Biochemist: Which surface of the target does this binder cover?

Structural biologist: An exposed strand, with its neighboring helices and loops, on an RsmD family RNA methyltransferase from Myxococcia. The 63-residue minibinder pairs its third strand with that strand. Every structure and outcome here is a computed prediction, not a laboratory measurement.

Biochemist: The target sequence, possibly just one domain, is: MSAPLGRPRLTGGTARNRPLAADVPSSARPTSARVREALFSMVGQQLDGQRVLDAFGGAGLLALEAWSRGAEVVVVERDPRAIGAIRANVRALGAELRVVAGDVLALVPDLGRFDLILVDPPYALDPAPILTRLATAASGSLVLEHEASREPPTVAGLVLDRRKSYGGTALAVYRAEEP

The starting binder is: DEEYDPEKQPNVQSMEFKGIKFYYDKKDNIEYFLPGAGYDDLSDVSPEDAREAVRAFRRKFRR

Predicted structure:
Amino acid sequence: MSAPLGRPRLTGGTARNRPLAADVPSSARPTSARVREALFSMVGQQLDGQRVLDAFGGAGLLALEAWSRGAEVVVVERDPRAIGAIRANVRALGAELRVVAGDVLALVPDLGRFDLILVDPPYALDPAPILTRLATAASGSLVLEHEASREPPTVAGLVLDRRKSYGGTALAVYRAEEP
Amino acid sequence: DEEYDPEKQPNVQSMEFKGIKFYYDKKDNIEYFLPGAGYDDLSDVSPEDAREAVRAFRRKFRR
Repeated sequence: MSAPLGRPRLTGGTARNRPLAADVPSSARPTSARVREALFSMVGQQLDGQRVLDAFGGAGLLALEAWSRGAEVVVVERDPRAIGAIRANVRALGAELRVVAGDVLALVPDLGRFDLILVDPPYALDPAPILTRLATAASGSLVLEHEASREPPTVAGLVLDRRKSYGGTALAVYRAEEP
Repeated sequence: DEEYDPEKQPNVQSMEFKGIKFYYDKKDNIEYFLPGAGYDDLSDVSPEDAREAVRAFRRKFRR
């Protein structure tokens, strides 16, 4: 059966085509299905055994896409309304996420390391210092979603492997360097 | 949907560190570090206190 109008559906994994039950508050549009499909095409469709961080979780859409593909997922969000949406979506899908309510930049030193870090920050935030902090927890790939009109930042500890635009949105895929 | 409030949840455990209260919701697997009293999260305390608070939380709830 179809989801209510306007709710995104997962694009892959065991929960493919299942809709979210709850929305994020309206300050930003959710990442499109096209962009989400492209992201996981670049970083992997089967994430069993991998630890994934969704650093700016929103309603948990990217976290749930990773969970659906088998990942162990930590999602961080600071907005209590977004936390409520994540909980609703986790319950509706029978998902397993580790949800951390707080400021990811303060918390990431104590979250461990991740094979994949997903970074979809609000427009207003400069991504360079965010990526610098998150790089310390990356053992594999880091993906920044950013405005296509901007250049992805150069970040110590990360090498830009690939960047691709999808309309006004770009995905920048970085690889972590060994120290 | 509705704003998450850890004090309204049936399965929430809590701890306090230097006057800041943190919550663990085992049912929904939520670690809640957002204090309710006029600031957003651990960034309102010194970095050293923030790290110690999170370590204490990890020791208490994650064994």

How do we follow the changes?

Structural biologist: Each step is compared with the parent, the best design so far. In our discussion, residues numbered up to 63 are the binder's, and higher numbers are the target's.

Biochemist: The first step is L34->E, in the third strand, where leucine rests against target R78, A101 and G102. Is predicted binding impaired?

Structural biologist: Yes, severely. The binder can no longer be placed with confidence. Despite the nearby arginine, a carboxylate may be costly to shield from water beside A101 and G102.

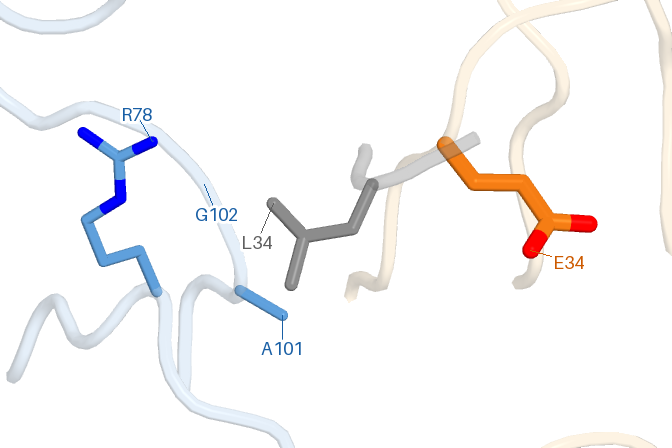
L34->E overlaid on the parent's pose, with the old side chain gray, the new one orange, and target R78, A101 and G102 blue. Only one of the repeated predictions is pictured each time, with dashes for its possible hydrogen bonds; a bond that most other predictions lack is treated as absent in the text.

Biochemist: Next come E3->R, Y4->H, D28->S and I30->M. In the binder's loops, E3 touches target P80 and R81, Y4 meets P80, I83 and R87, and D28 touches R87 and forms a salt bridge with R91. Strand residue I30 contacts I83 and V99. Is the set expected to enhance or reduce affinity?

Structural biologist: It is expected to reduce it greatly. No reliable binding arrangement emerges, and the blame can't be assigned to one replacement.

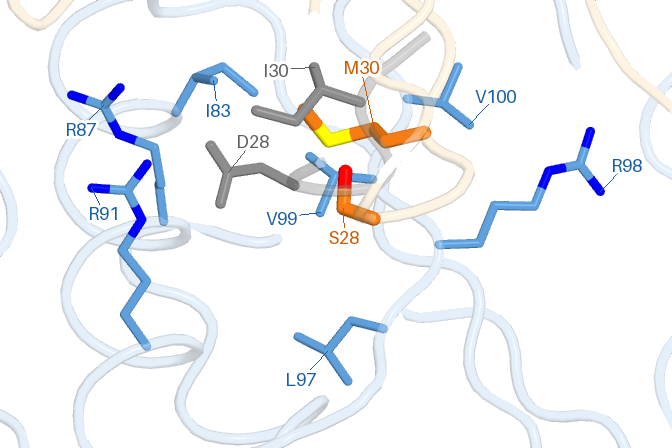
I30->M and D28->S overlaid on the parent's pose, with target I83, R87, R91 and L97 through V100.

Biochemist: Take E3->D, F33->L, R51->L and R58->L. E3 touches P80 and R81, while strand residue F33 lies against V100 and L107 and pairs its backbone with A101. In the binder's helix, R51 grazes D110 and R58 sits near the similarly charged R98. Good idea or bad for binding?

Structural biologist: Bad; predicted binding drops sharply, and the binder's placement becomes uncertain. Losing the aromatic ring could contribute, but this combination doesn't isolate it.

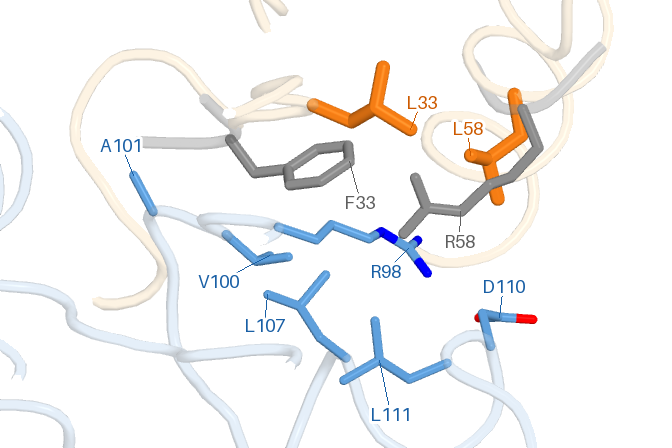
F33->L and R58->L overlaid on the parent's pose, with target R98, V100, A101, L107, D110 and L111.

Biochemist: Is binding impaired by E3->D alone, shortening the side chain against P80 and R81?

Structural biologist: Yes, heavily, in the prediction, with no dependable pose. The charge is unchanged, so reach or nonpolar packing surface probably matters. This replacement could by itself account for the previous result.

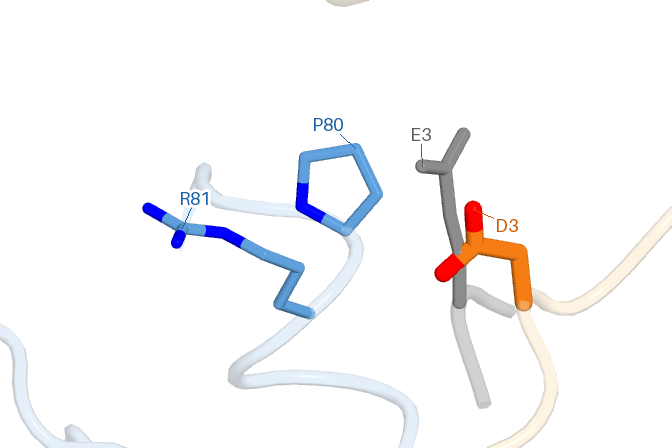
E3->D beside target P80 and R81.

Biochemist: Loop residue K27 sits near target R91, another positive charge. Is K27->R expected to enhance or reduce affinity?

Structural biologist: It is expected to do neither, so the parent stays. Binder L34 loses its contact with G102, while the new arginine remains near R91, presumably with much the same repulsion.

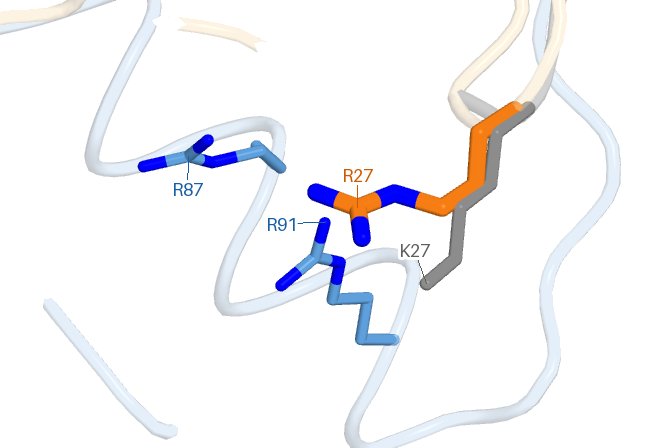
K27->R beside target R87 and R91.

Biochemist: Y4 lies against I83 and R87, and its backbone hydrogen-bonds to that of P80. Y4->I: good idea or bad?

Structural biologist: Bad; modelled binding falls steeply, leaving no trustworthy pose. A shorter, branched side chain may not cover this target helix as tyrosine does.

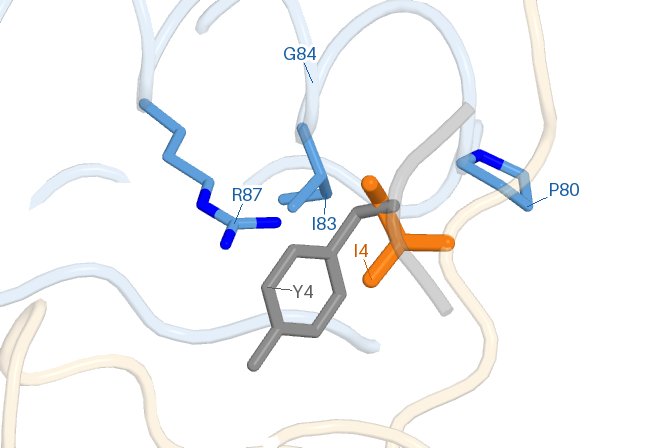
Y4->I with target P80, I83, G84 and R87.

Biochemist: Is binding impaired by Y4->D, at that same contact with P80, I83 and R87?

Structural biologist: Yes, it is predicted to be much weaker, and the complex is again uncertain. Aspartate could in principle pair with R87, but a small charged group likely makes a poor substitute for tyrosine against I83.

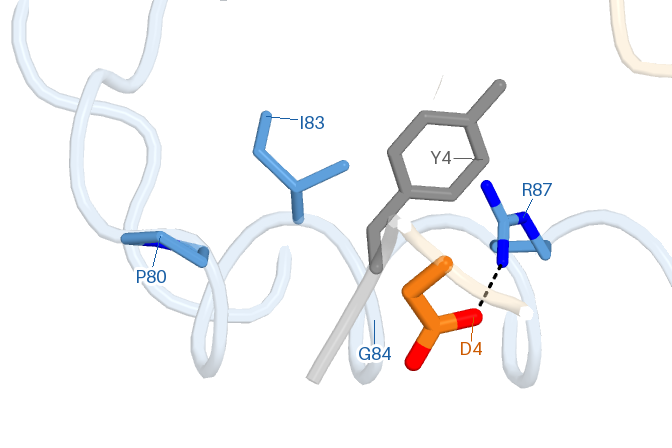
Y4->D with target P80, I83, G84 and R87.

Biochemist: Now Q9->V, K27->D, D40->K and D41->E, all in loops. Q9 hydrogen-bonds to R87, K27 is near R91, and neither aspartate has a lasting target contact. Should we expect enhanced or reduced affinity?

Structural biologist: Expect it greatly reduced, with no convincing placement. Valine can't make glutamine's side-chain hydrogen bond, which is one possible cause, though the other replacements may share responsibility.

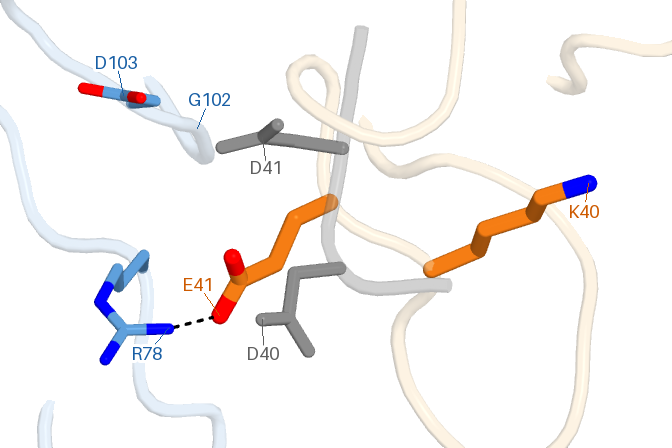
D41->E and D40->K with target R78, G102 and D103.

Biochemist: L34->A trims the leucine that touches R78, A101 and G102. Good idea or bad?

Structural biologist: Neither, really. Predicted binding holds steady, and the parent stays. Alanine makes no persistent target contact, so the leucine's packing looks dispensable. The trouble with glutamate here is more likely the charge it introduces.

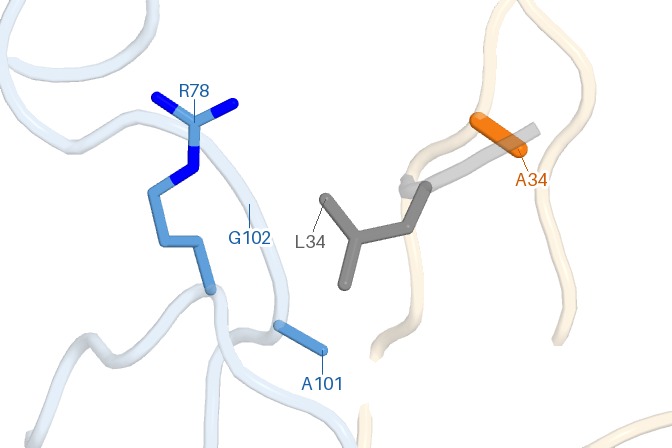
L34->A with target R78, A101 and G102.

Biochemist: Loop residue S43 has no regular partner on the target. Is binding impaired by S43->P?

Structural biologist: Yes, predicted binding is weaker. Proline has no such partner either, so the contacts don't explain it. Its rigid backbone might distort the loop.

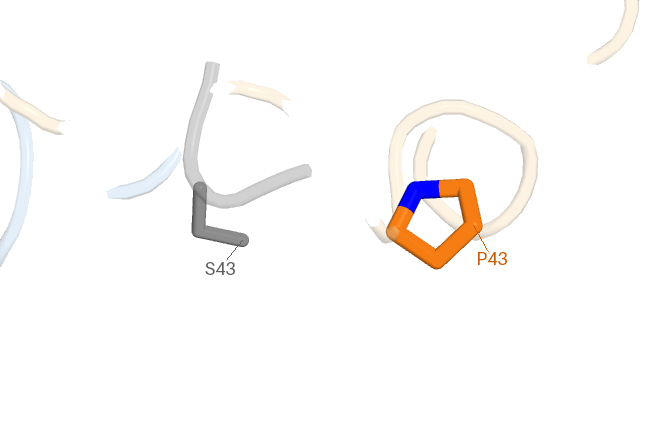
S43->P, with the parent overlaid on the new pose and no target residue close enough to draw.

Biochemist: A50, in the binder's helix, also lacks a consistent target contact. Is A50->I expected to enhance or reduce affinity?

Structural biologist: It is expected to enhance it, and this becomes the parent. I50 reaches target A106, and binder L42 now meets D103, while L34 loses its contacts with R78, A101 and G102. The larger hydrophobic side chain plausibly fills a gap that alanine leaves open.

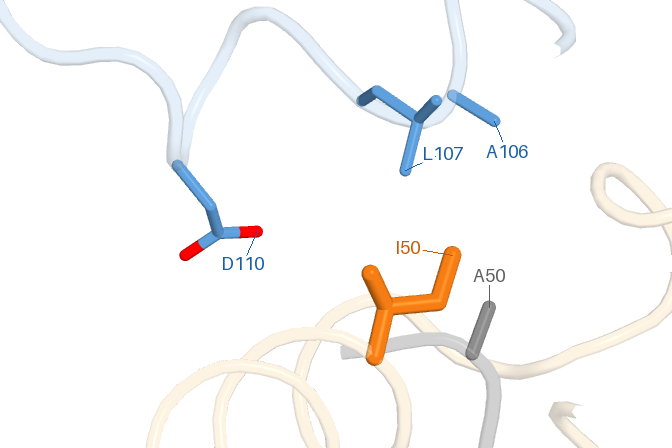
A50->I with target A106, L107 and D110.

Biochemist: I20->V changes a second-strand residue that doesn't steadily engage the target. Good idea or bad?

Structural biologist: Neither; computed binding is about the same, and the replacement isn't kept. Valine doesn't engage the target either. The contact between L42 and D103 disappears, suggesting that it isn't essential.

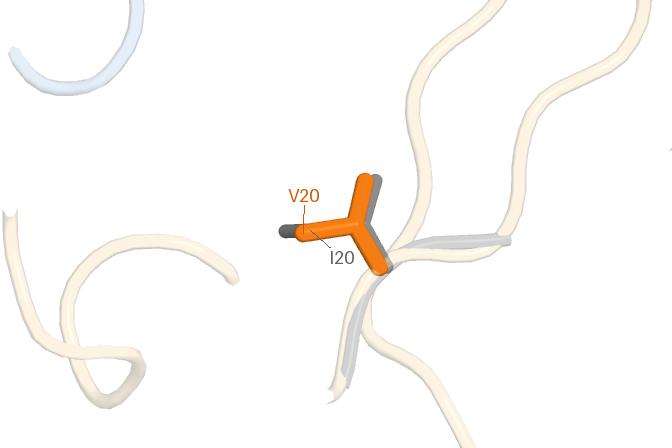
I20->V, with no target residue close enough to draw.

Biochemist: Consider E2->R, E3->D, K26->P and V54->L. In the loops, E2 brushes P80, R81 and G84, E3 rests on P80 and R81, and K26 has no stable target contact. Helix residue V54 touches D110. Is binding impaired?

Structural biologist: Yes, strongly, by prediction. R2 only skims P80 and R81, D3 and P26 lack lasting contacts, and L54 touches L107 and D110. Binder D1 and D28 gain salt bridges to R87 and Y32 meets I83, but Q9 loses its hydrogen bond to R87. E3->D is a likely contributor, given its earlier result alone.

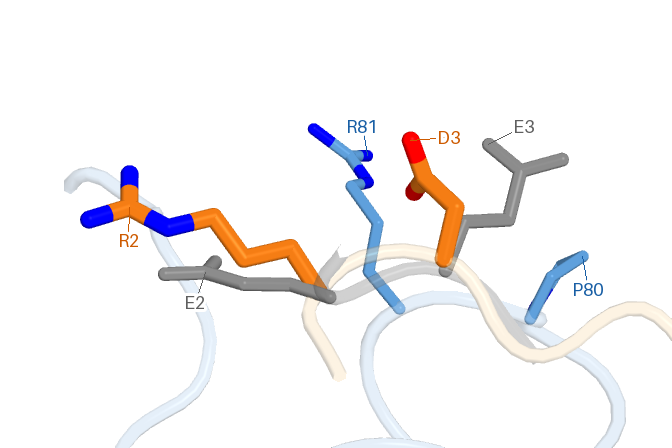
E2->R and E3->D beside target P80 and R81.

Biochemist: Third-strand E31 forms a salt bridge with R98 and backbone hydrogen bonds with V99 and A101. Is E31->F expected to enhance or reduce affinity?

Structural biologist: It is expected to reduce it drastically. The binder has no well-defined position. Phenylalanine removes the charge partner for R98, and its bulk may disturb the strand pairing.

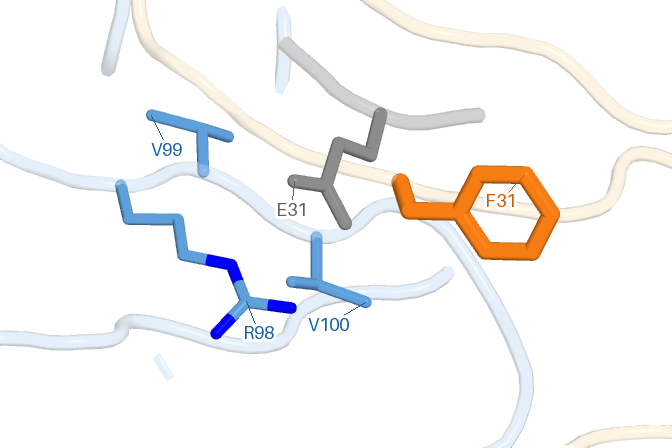
E31->F overlaid on the parent's pose, with target R98, V99 and V100.

Biochemist: Y4->F removes just the hydroxyl from the residue contacting P80, I83 and R87. Good idea or bad?

Structural biologist: Bad; predicted binding drops a long way. F4 keeps those contacts and binder Y32 gains one with I83, but the hydrogen bond from Q9 to R87 is lost. The hydroxyl may help organize that polar neighborhood, although the residue's own contacts don't explain the drop.

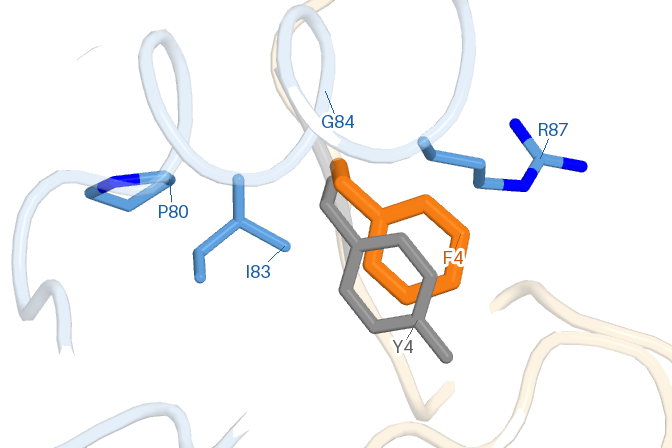
Y4->F with target P80, I83, G84 and R87.

Biochemist: Then E3->P, F17->A, D40->K and V54->I. E3 touches P80 and R81, V54 touches D110, and first-strand F17 and loop residue D40 have no sustained target contact. Is binding impaired?

Structural biologist: Not at all; it's predicted to be enhanced, and all four carry forward. P3 and I54 keep their predecessors' partners, while A17 and K40 gain none. Proline's ring may provide packing surface that aspartate lacks, and may stiffen the loop, but no single replacement can take the credit.

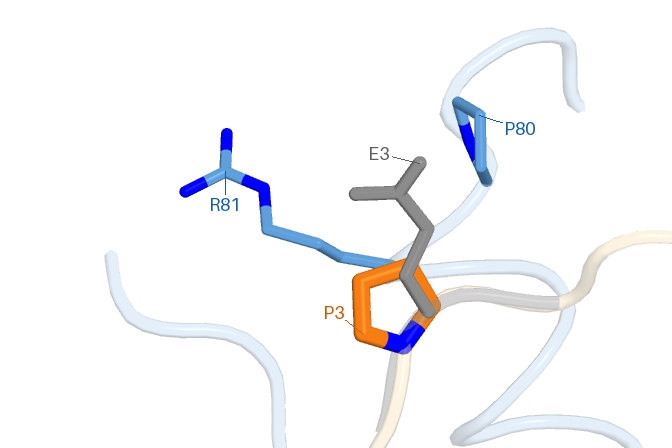
E3->P beside target P80 and R81.

Biochemist: Which design is best overall?

Structural biologist: That one, combining E3->P, F17->A, D40->K, A50->I and V54->I. Its predicted binding is far better than the starting design's, and its interface is modelled with confidence. Its sequence is: DEPYDPEKQPNVQSMEAKGIKFYYDKKDNIEYFLPGAGYKDLSDVSPEDIREAIRAFRRKFRR

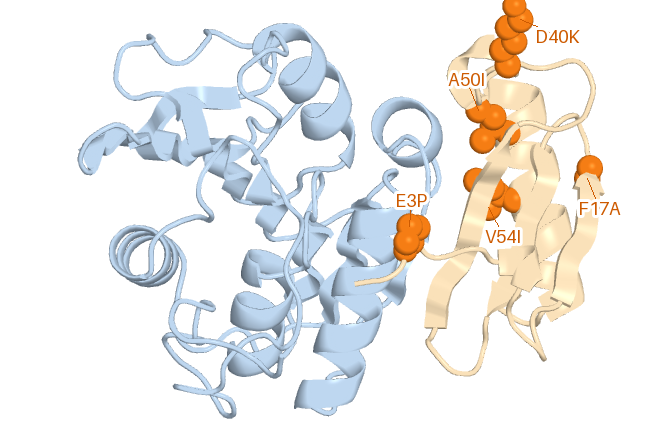
The final complex, with the target pale blue, the binder pale orange and side chains that differ from the start as orange spheres.

Biochemist: So what does this target want from a binder?

Structural biologist: The predictions favor a strand whose N29, E31 and F33 pair with the backbone of target V99 and A101. Glutamate at 31 answers R98, flanked by hydrophobic I30 and F33, though neither of those is varied alone. Against the target helix running from P80 to R91, they favor tyrosine specifically at 4 and glutamate or proline at 3, with Q9 and D28 supplying polar partners for R87 and R91.

On the other side, isoleucine at 50 against A106 is the one gain isolated to a single replacement. The best design also sets L42 against D103 and L107, and surrounds target D110 with I54, a salt bridge from R51 and a hydrogen bond from R58 to its backbone.

Binder position 34 tolerates alanine, 27 arginine and 20 valine. The predictions argue against aspartate at 3, phenylalanine, isoleucine or aspartate at 4, phenylalanine at 31, glutamate at 34 and proline at 43.